Scientist: The target is a polymerase beta nucleotidyltransferase domain-containing protein from Candidatus Taylorbacteria: MEIEEVKKEVVKILKDELPRGYAAFFFGSRVTGTASERADLDVGIEQDNGKVIPFEIMSKIKGGIESLPTLFTIDVVDFSTLSDDFKKVAKQTIETIICV

The starting antibody Fv, numbered sequentially along its heavy (HC) and light (LC) chains, is: VH: DVQLQESGPSLVKPSQTLSLTCSVTGDSVTSRGWSWIRKFPGNRLEYMGYVYYGDKTRYNPSLKSRISITRDTSKNQYYLDLNSVTTEDTATYYCANSPLDYWGQGTLVTVSA VL: DIVLTQSPATLSVTPGNSVSLSCRASQSVGSNLHWYQQKSHESPRLLIKAISTRMSGIPSRFSGSGSGTDFTLSINSVETEDFGMYFCQQMKNHLITFGGGTKLEIK

Structure prediction before any mutation:
Amino acid sequence: MEIEEVKKEVVKILKDELPRGYAAFFFGSRVTGTASERADLDVGIEQDNGKVIPFEIMSKIKGGIESLPTLFTIDVVDFSTLSDDFKKVAKQTIETIICV
Amino acid sequence: DVQLQESGPSLVKPSQTLSLTCSVTGDSVTSRGWSWIRKFPGNRLEYMGYVYYGDKTRYNPSLKSRISITRDTSKNQYYLDLNSVTTEDTATYYCANSPLDYWGQGTLVTVSA
Amino acid sequence: DIVLTQSPATLSVTPGNSVSLSCRASQSVGSNLHWYQQKSHESPRLLIKAISTRMSGIPSRFSGSGSGTDFTLSINSVETEDFGMYFCQQMKNHLITFGGGTKLEIK
Repeated sequence: MEIEEVKKEVVKILKDELPRGYAAFFFGSRVTGTASERADLDVGIEQDNGKVIPFEIMSKIKGGIESLPTLFTIDVVDFSTLSDDFKKVAKQTIETIICV
Repeated sequence: DVQLQESGPSLVKPSQTLSLTCSVTGDSVTSRGWSWIRKFPGNRLEYMGYVYYGDKTRYNPSLKSRISITRDTSKNQYYLDLNSVTTEDTATYYCANSPLDYWGQGTLVTVSA
Repeated sequence: DIVLTQSPATLSVTPGNSVSLSCRASQSVGSNLHWYQQKSHESPRLLIKAISTRMSGIPSRFSGSGSGTDFTLSINSVETEDFGMYFCQQMKNHLITFGGGTKLEIK
């Protein structure tokens, strides 16, 4: 499964599992155009209330992503757990999946 | 560590259904995707298909509608059913996770009258 | 379907010498090219993912290279434990295919 098909499957999983009030996006080097062929696929998720994402939701999303037939590394990041400085840099260039 | 072990018949008659079980230990059968692969006499490997998120499946088109891959969370197992077998289905069958970085030991299945 | 052609089919080598195994794809597979080792009476083992990334526990004498349609697995200073079958494998799209294999044997 090449990266664009992986991204499509990740989008489907996120849309199936995330309730209202969540945003999701791709970020990192694959969005900024600096990615190597080996680069991770970085997925950011956040609630509009800023709270930590419930473990049950994150677990279902990570399990769905782990089930895909790919050897690319896919990192799923709860943005509520990140420093404000990191969030600011990461959100300069994103590919939106789900708007709040 | 995830461990996989195949089980099932070693001999199946032509026109019957080949049914194999893969027992998964070290992880839940629902937390990953799972594959079946076979190796023919002469060392040719063929990817057969997988089951993944939401019990969705994808199959090798060469197997058409003969193949079914299912799973049972209560037993922590997943299954291969291959219908209407012929002698050309004689192979060593492997279970593996969907990215193919964990493999079972393989089980030889002979299709013979 | 993406056909992977491996050459040579058999490669005889004296331990201590270095070898290169070839895999050619019928169309570009990007970085979705992976290498497996299968020793006698064992299951396949993933050696290298995404052209050149060694899996944990794989000795540094194994390396992968290539791009597009042409790929190489190199083994520097072959050891006796390295003899067996080597397969390339691609995961472009949902249809996974393997090469025909190269048998690495003692000369």

Colleague: Every structure and outcome here comes from prediction, not measurement.

Scientist: What happens with HC R32K, HC Y53R and LC S52Y together?

Colleague: Predicted binding is reduced. In the starting design, HC R32 forms a salt bridge with target E66, while HC Y53 lies against target I13, D16, E17 and G64 and hydrogen-bonds to E17 and the S67 backbone. LC S52 only grazes target R38. The variant has no reliable placement, so no single mutation can be blamed.

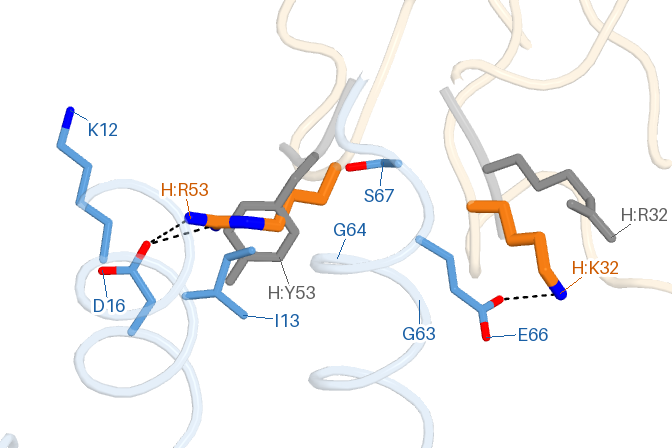
HC Y53R and R32K near target I13, D16 and E66, with old side chains gray, new ones orange and target residues blue. Here and below, any dashes link polar atoms that lie close in one sampled model; only those that persist from model to model count as bonds in the text.

Scientist: How about HC R58H with LC N93G?

Colleague: Predicted binding is unchanged. HC 58 loses its salt bridges to target E5 and E9, and LC 93 loses a backbone hydrogen bond to target M1. Those links appear dispensable, and the starting design remains the incumbent.

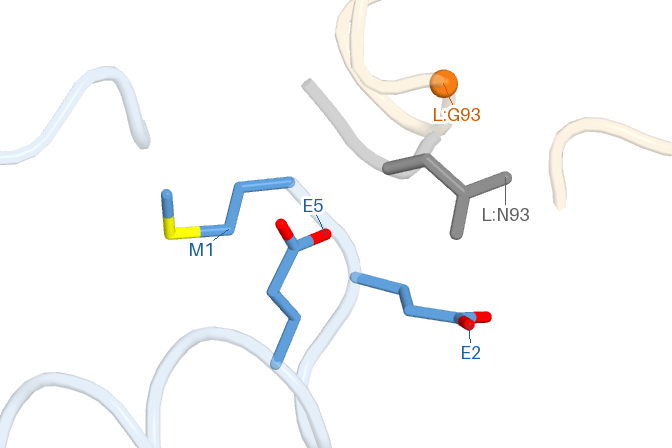
LC N93G beside target M1, E2 and E5.

Scientist: And HC Y52F with LC H34D?

Colleague: The predicted effect is strongly negative. HC Y52 normally rests on target S67 and L68, and LC H34 on target L71, but the variant's position is uncertain. A carboxylate beside leucine could be costly, as could losing the tyrosine hydroxyl.

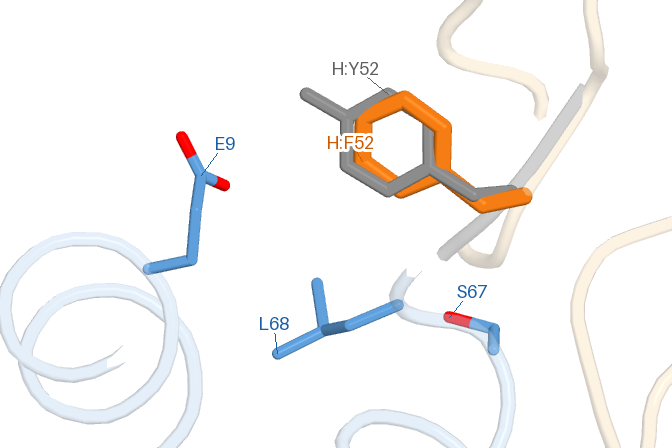
HC Y52F near target E9, S67 and L68, with the variant laid onto the earlier design's pose.

Scientist: What does HC R58N do alone?

Colleague: It leaves predicted binding about the same. The salt bridges to target E5 and E9 disappear again, while LC H94 gains a hydrogen bond to E5, perhaps compensating. The incumbent stays.

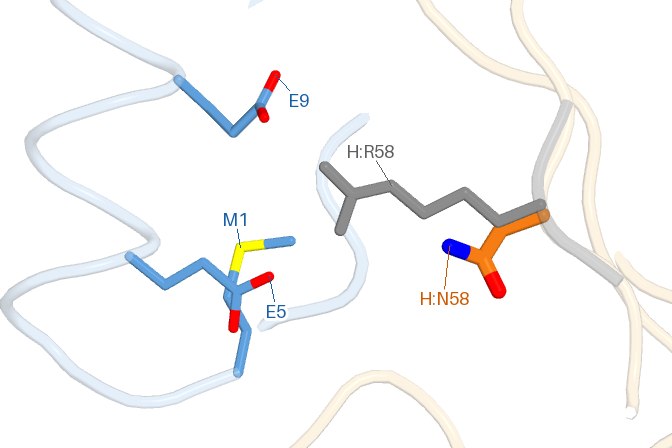
HC R58N with target M1, E5 and E9.

Scientist: Next is HC Y53Q, in CDR-H2.

Colleague: That is expected to reduce affinity sharply, and no dependable pose emerges. Glutamine can hydrogen-bond, but it lacks the broad ring that covers target I13 and G64. Tyrosine's combination of flat surface and polar tip probably anchors the loop against the target's helices.

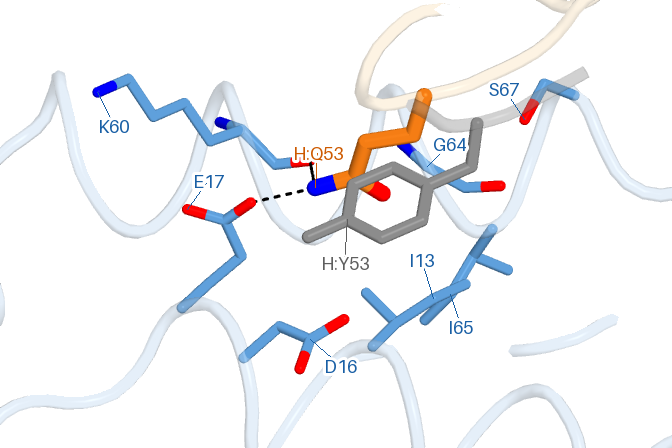
HC Y53Q among target I13, D16, E17, G64 and S67.

Scientist: What about LC S31K and N32S, in CDR-L1?

Colleague: Predicted binding is improved, making this the incumbent. Previously, LC S31 touched target E37, while LC N32 met target F72 and hydrogen-bonded to the M1 backbone. Now both positions hydrogen-bond to target E2, LC K31 through a backbone interaction. The loop seems better matched to that acidic N-terminus, though the mutations share the credit.

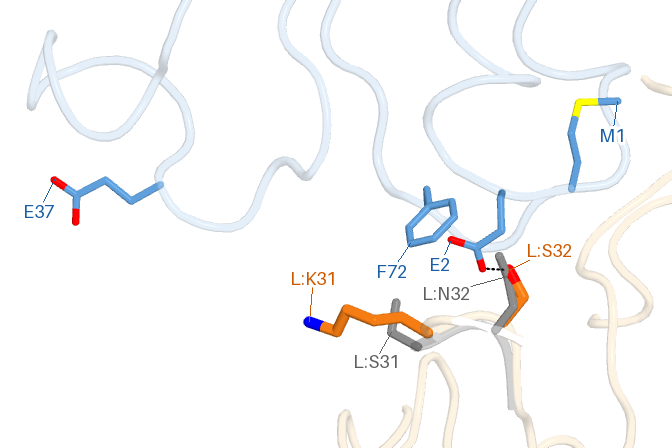
LC N32S and S31K with target M1, E2, E37 and F72.

Scientist: Building on that, HC P99A?

Colleague: The predicted effect is positive, and the mutation is kept. Proline contacts target T70 and L71, whereas alanine holds on to L71. HC R32 also regains its salt bridge to target E66. Removing the proline ring may let CDR-H3 settle more comfortably.

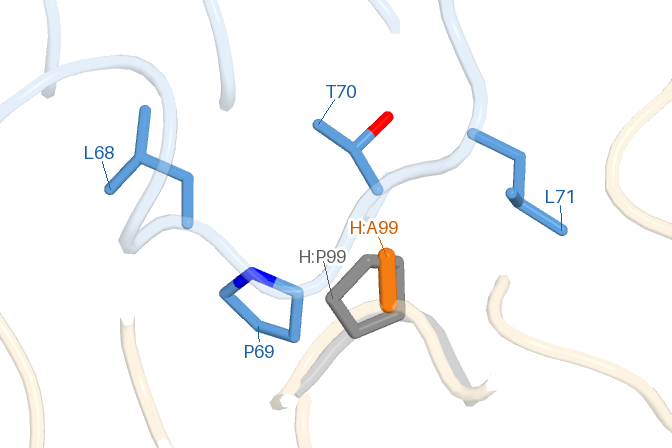
HC P99A against target L68, P69, T70 and L71.

Scientist: How does HC G54L fare with LC N93G?

Colleague: The pair is expected to reduce affinity. HC 54 goes from no stable contact to brushing target D16, and LC 93 loses its faint touch on target M1. Leucine offers little to an aspartate and might strain a loop that suits glycine, but its effect isn't isolated.

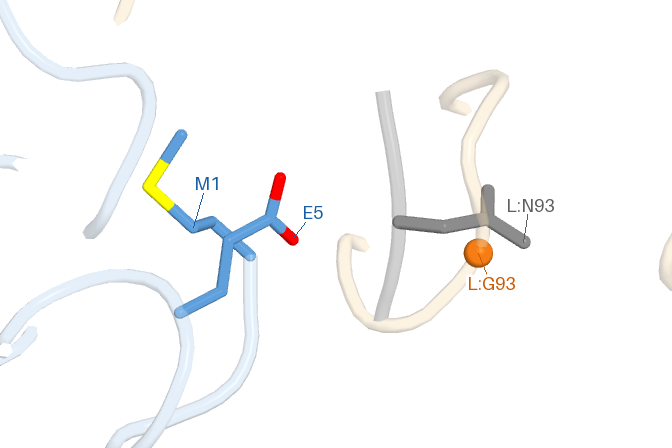
LC N93G near target M1 and E5.

Scientist: Suppose LC N93G comes with HC L100A and D101R?

Colleague: This combination is expected to enhance affinity and becomes the incumbent. The contacts don't explain why. HC 100 has no lasting hold on the target either way, HC 101 eases away from target L71, and LC 93 still just skims target M1. Added positive charge might suit this acidic surface, but the arginine shows no salt bridge.

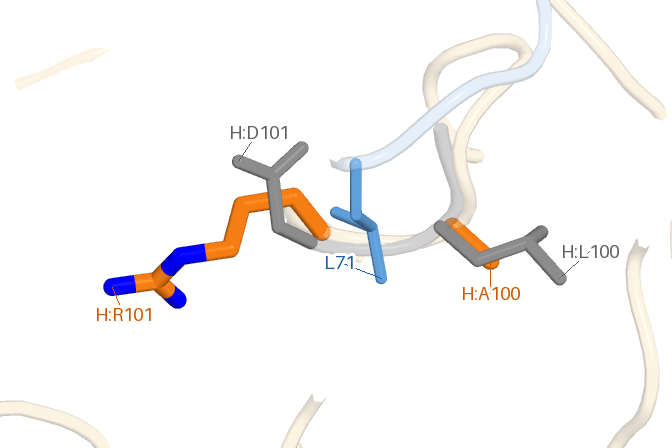
HC D101R and L100A near target L71.

Scientist: What follows from HC Y52V and LC H94N?

Colleague: Predicted binding is greatly reduced. Valine at HC 52 keeps target S67 but no longer reaches L68, and neighboring HC Y53 loses target D16. LC 94 gives up only a marginal contact with target E5. I suspect the missing ring unsettles CDR-H2, although both mutations could contribute.

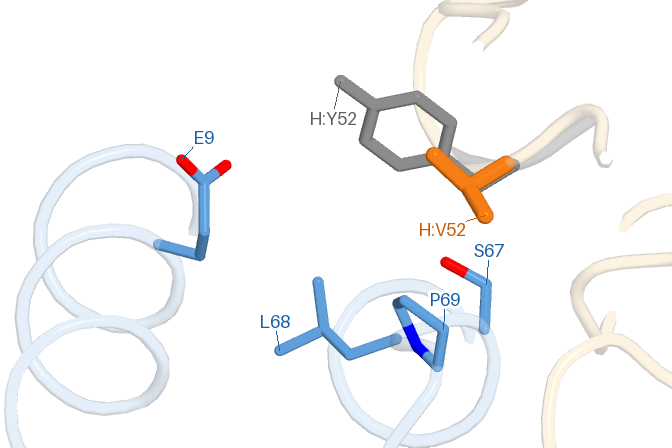
HC Y52V with target E9, S67, L68 and P69.

Scientist: Consider LC M91Q, H94F and I96S, all in CDR-L3.

Colleague: The predicted effect is neutral, so none is retained. LC 91 keeps its backbone hydrogen bond to target M1 but stops contacting target P69, T70 and L71, and LC 96 slips off P69. Meanwhile, LC F94 leans on M1, LC G93 bonds to M1's backbone, and HC A99 reaches T70. Gains and losses plausibly cancel.

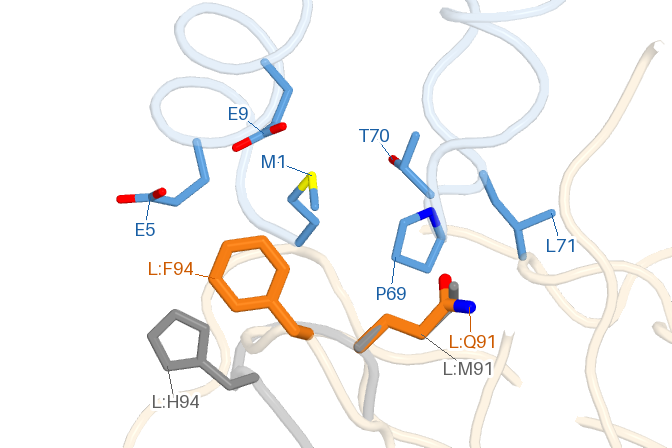
LC M91Q and H94F around target M1, P69, T70 and L71.

Scientist: And HC G33Y, in CDR-H1?

Colleague: It has a large negative predicted effect. The glycine sits just within reach of target E66 and S67, and with tyrosine the complex cannot be placed with confidence. There is probably no room for a ring so near that helix.

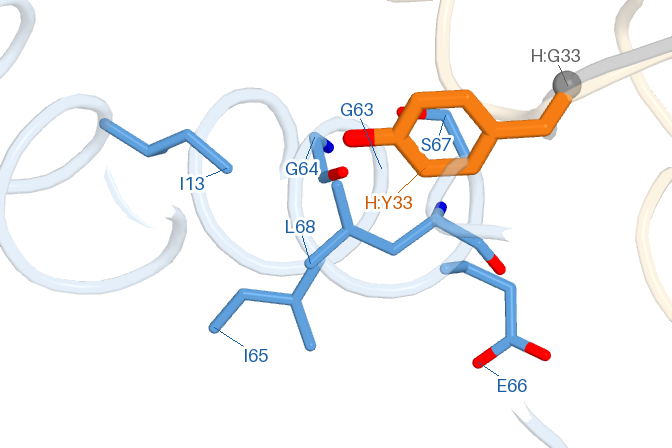
HC G33Y near target G64, E66 and S67, with the variant laid onto the earlier design's pose.

Scientist: What if HC R58Y is paired with HC A99P?

Colleague: Predicted binding falls steeply. HC 58 loses what is now only a glancing contact with target E5. The restored proline touches target T70 and L71, where alanine touches P69 and L71, and HC S98 loses its hydrogen bond to the target S67 backbone. That fits the earlier preference for alanine, though the tyrosine may also matter.

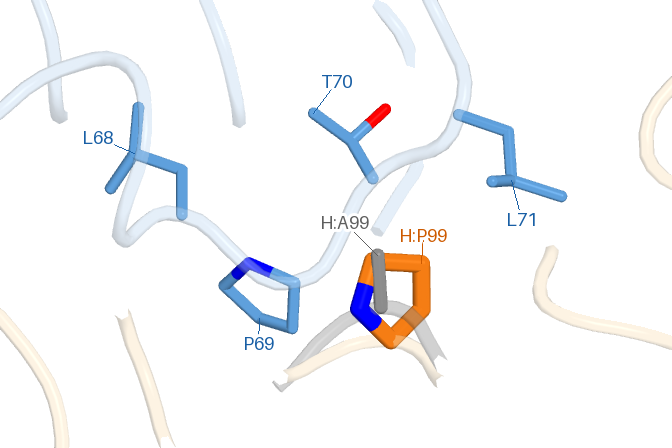
HC A99P beside target L68, P69, T70 and L71.

Scientist: What does the round with LC H34W show?

Colleague: It is expected to reduce affinity substantially. Tryptophan contacts target L71 as histidine does, but HC A99 and LC L46 both lose that leucine. The larger ring apparently crowds a shared pocket.

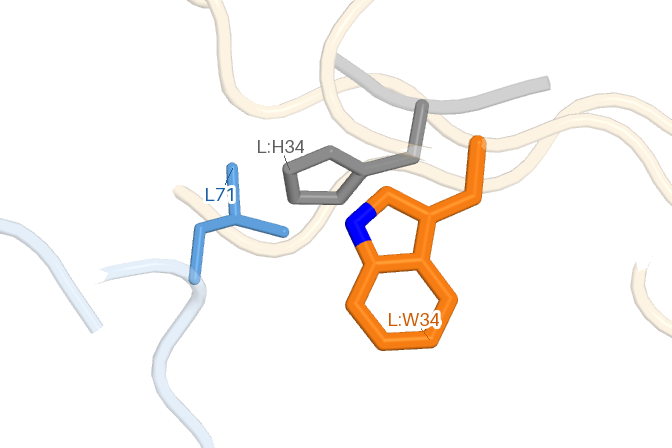
LC H34W next to target L71.

Scientist: And LC M91Q by itself?

Colleague: Predicted binding is essentially unchanged, and the incumbent stands. Glutamine preserves the backbone bond to target M1 and the contact with target L71, trading P69 and T70 for a hydrogen bond to L71's backbone. LC G93 also bonds to M1's backbone. Polar gains seem to offset the lost packing.

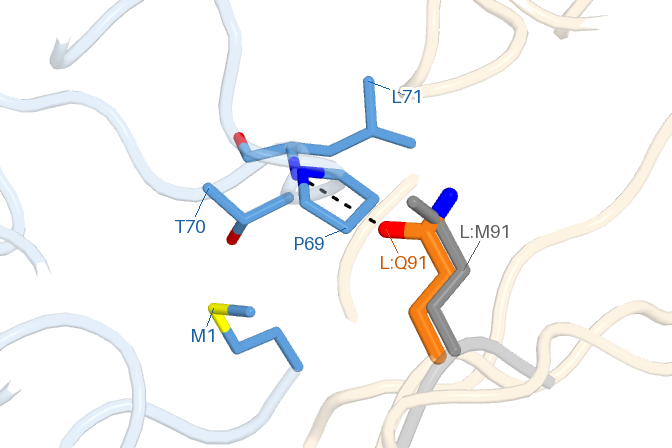
LC M91Q with target M1, P69, T70 and L71.

Scientist: Which design comes out best overall?

Colleague: The one carrying HC P99A, L100A and D101R with LC S31K, N32S and N93G. Its predicted binding is far better than the start's, with a confidently modelled interface: VH: DVQLQESGPSLVKPSQTLSLTCSVTGDSVTSRGWSWIRKFPGNRLEYMGYVYYGDKTRYNPSLKSRISITRDTSKNQYYLDLNSVTTEDTATYYCANSAARYWGQGTLVTVSA VL: DIVLTQSPATLSVTPGNSVSLSCRASQSVGKSLHWYQQKSHESPRLLIKAISTRMSGIPSRFSGSGSGTDFTLSINSVETEDFGMYFCQQMKGHLITFGGGTKLEIK

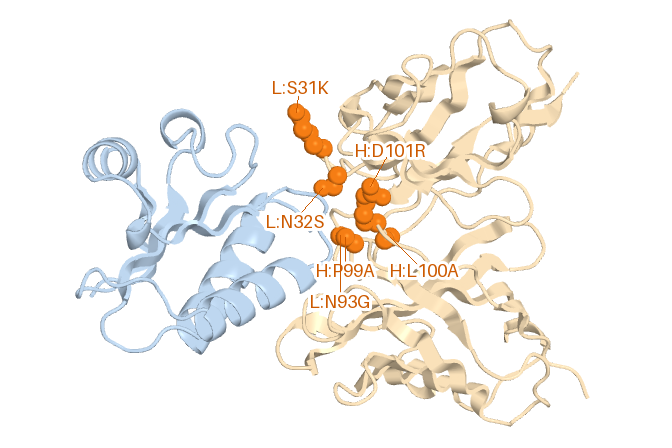
The whole final complex, with the target pale blue, the binder pale orange and side chains that differ from the start as orange spheres.

Scientist: So what does this target want from a binder?

Colleague: The predictions favor tyrosines along CDR-H2: HC Y53 against the helices around target I13, E17 and G64, HC Y52 on target S67 and L68, and HC Y50 on target P69. HC R32 supplies a positive charge for target E66, and HC S98 a hydrogen bond to the S67 backbone.

Target L71 is best enclosed by a snug pocket of HC A99 and LC H34, L46, K49 and M91, with glutamine tolerated at LC 91. At the target's N-terminus, the favored arrangement has a small polar LC S32 bonding to E2 and the LC 91 backbone holding M1. The salt bridges from HC 58 look optional.

The predictions argue against bulky rings at HC 33 or LC 34, proline at HC 99, and giving up the tyrosine at HC 53. The same probably goes for HC Y52, though it is only ever changed alongside another mutation.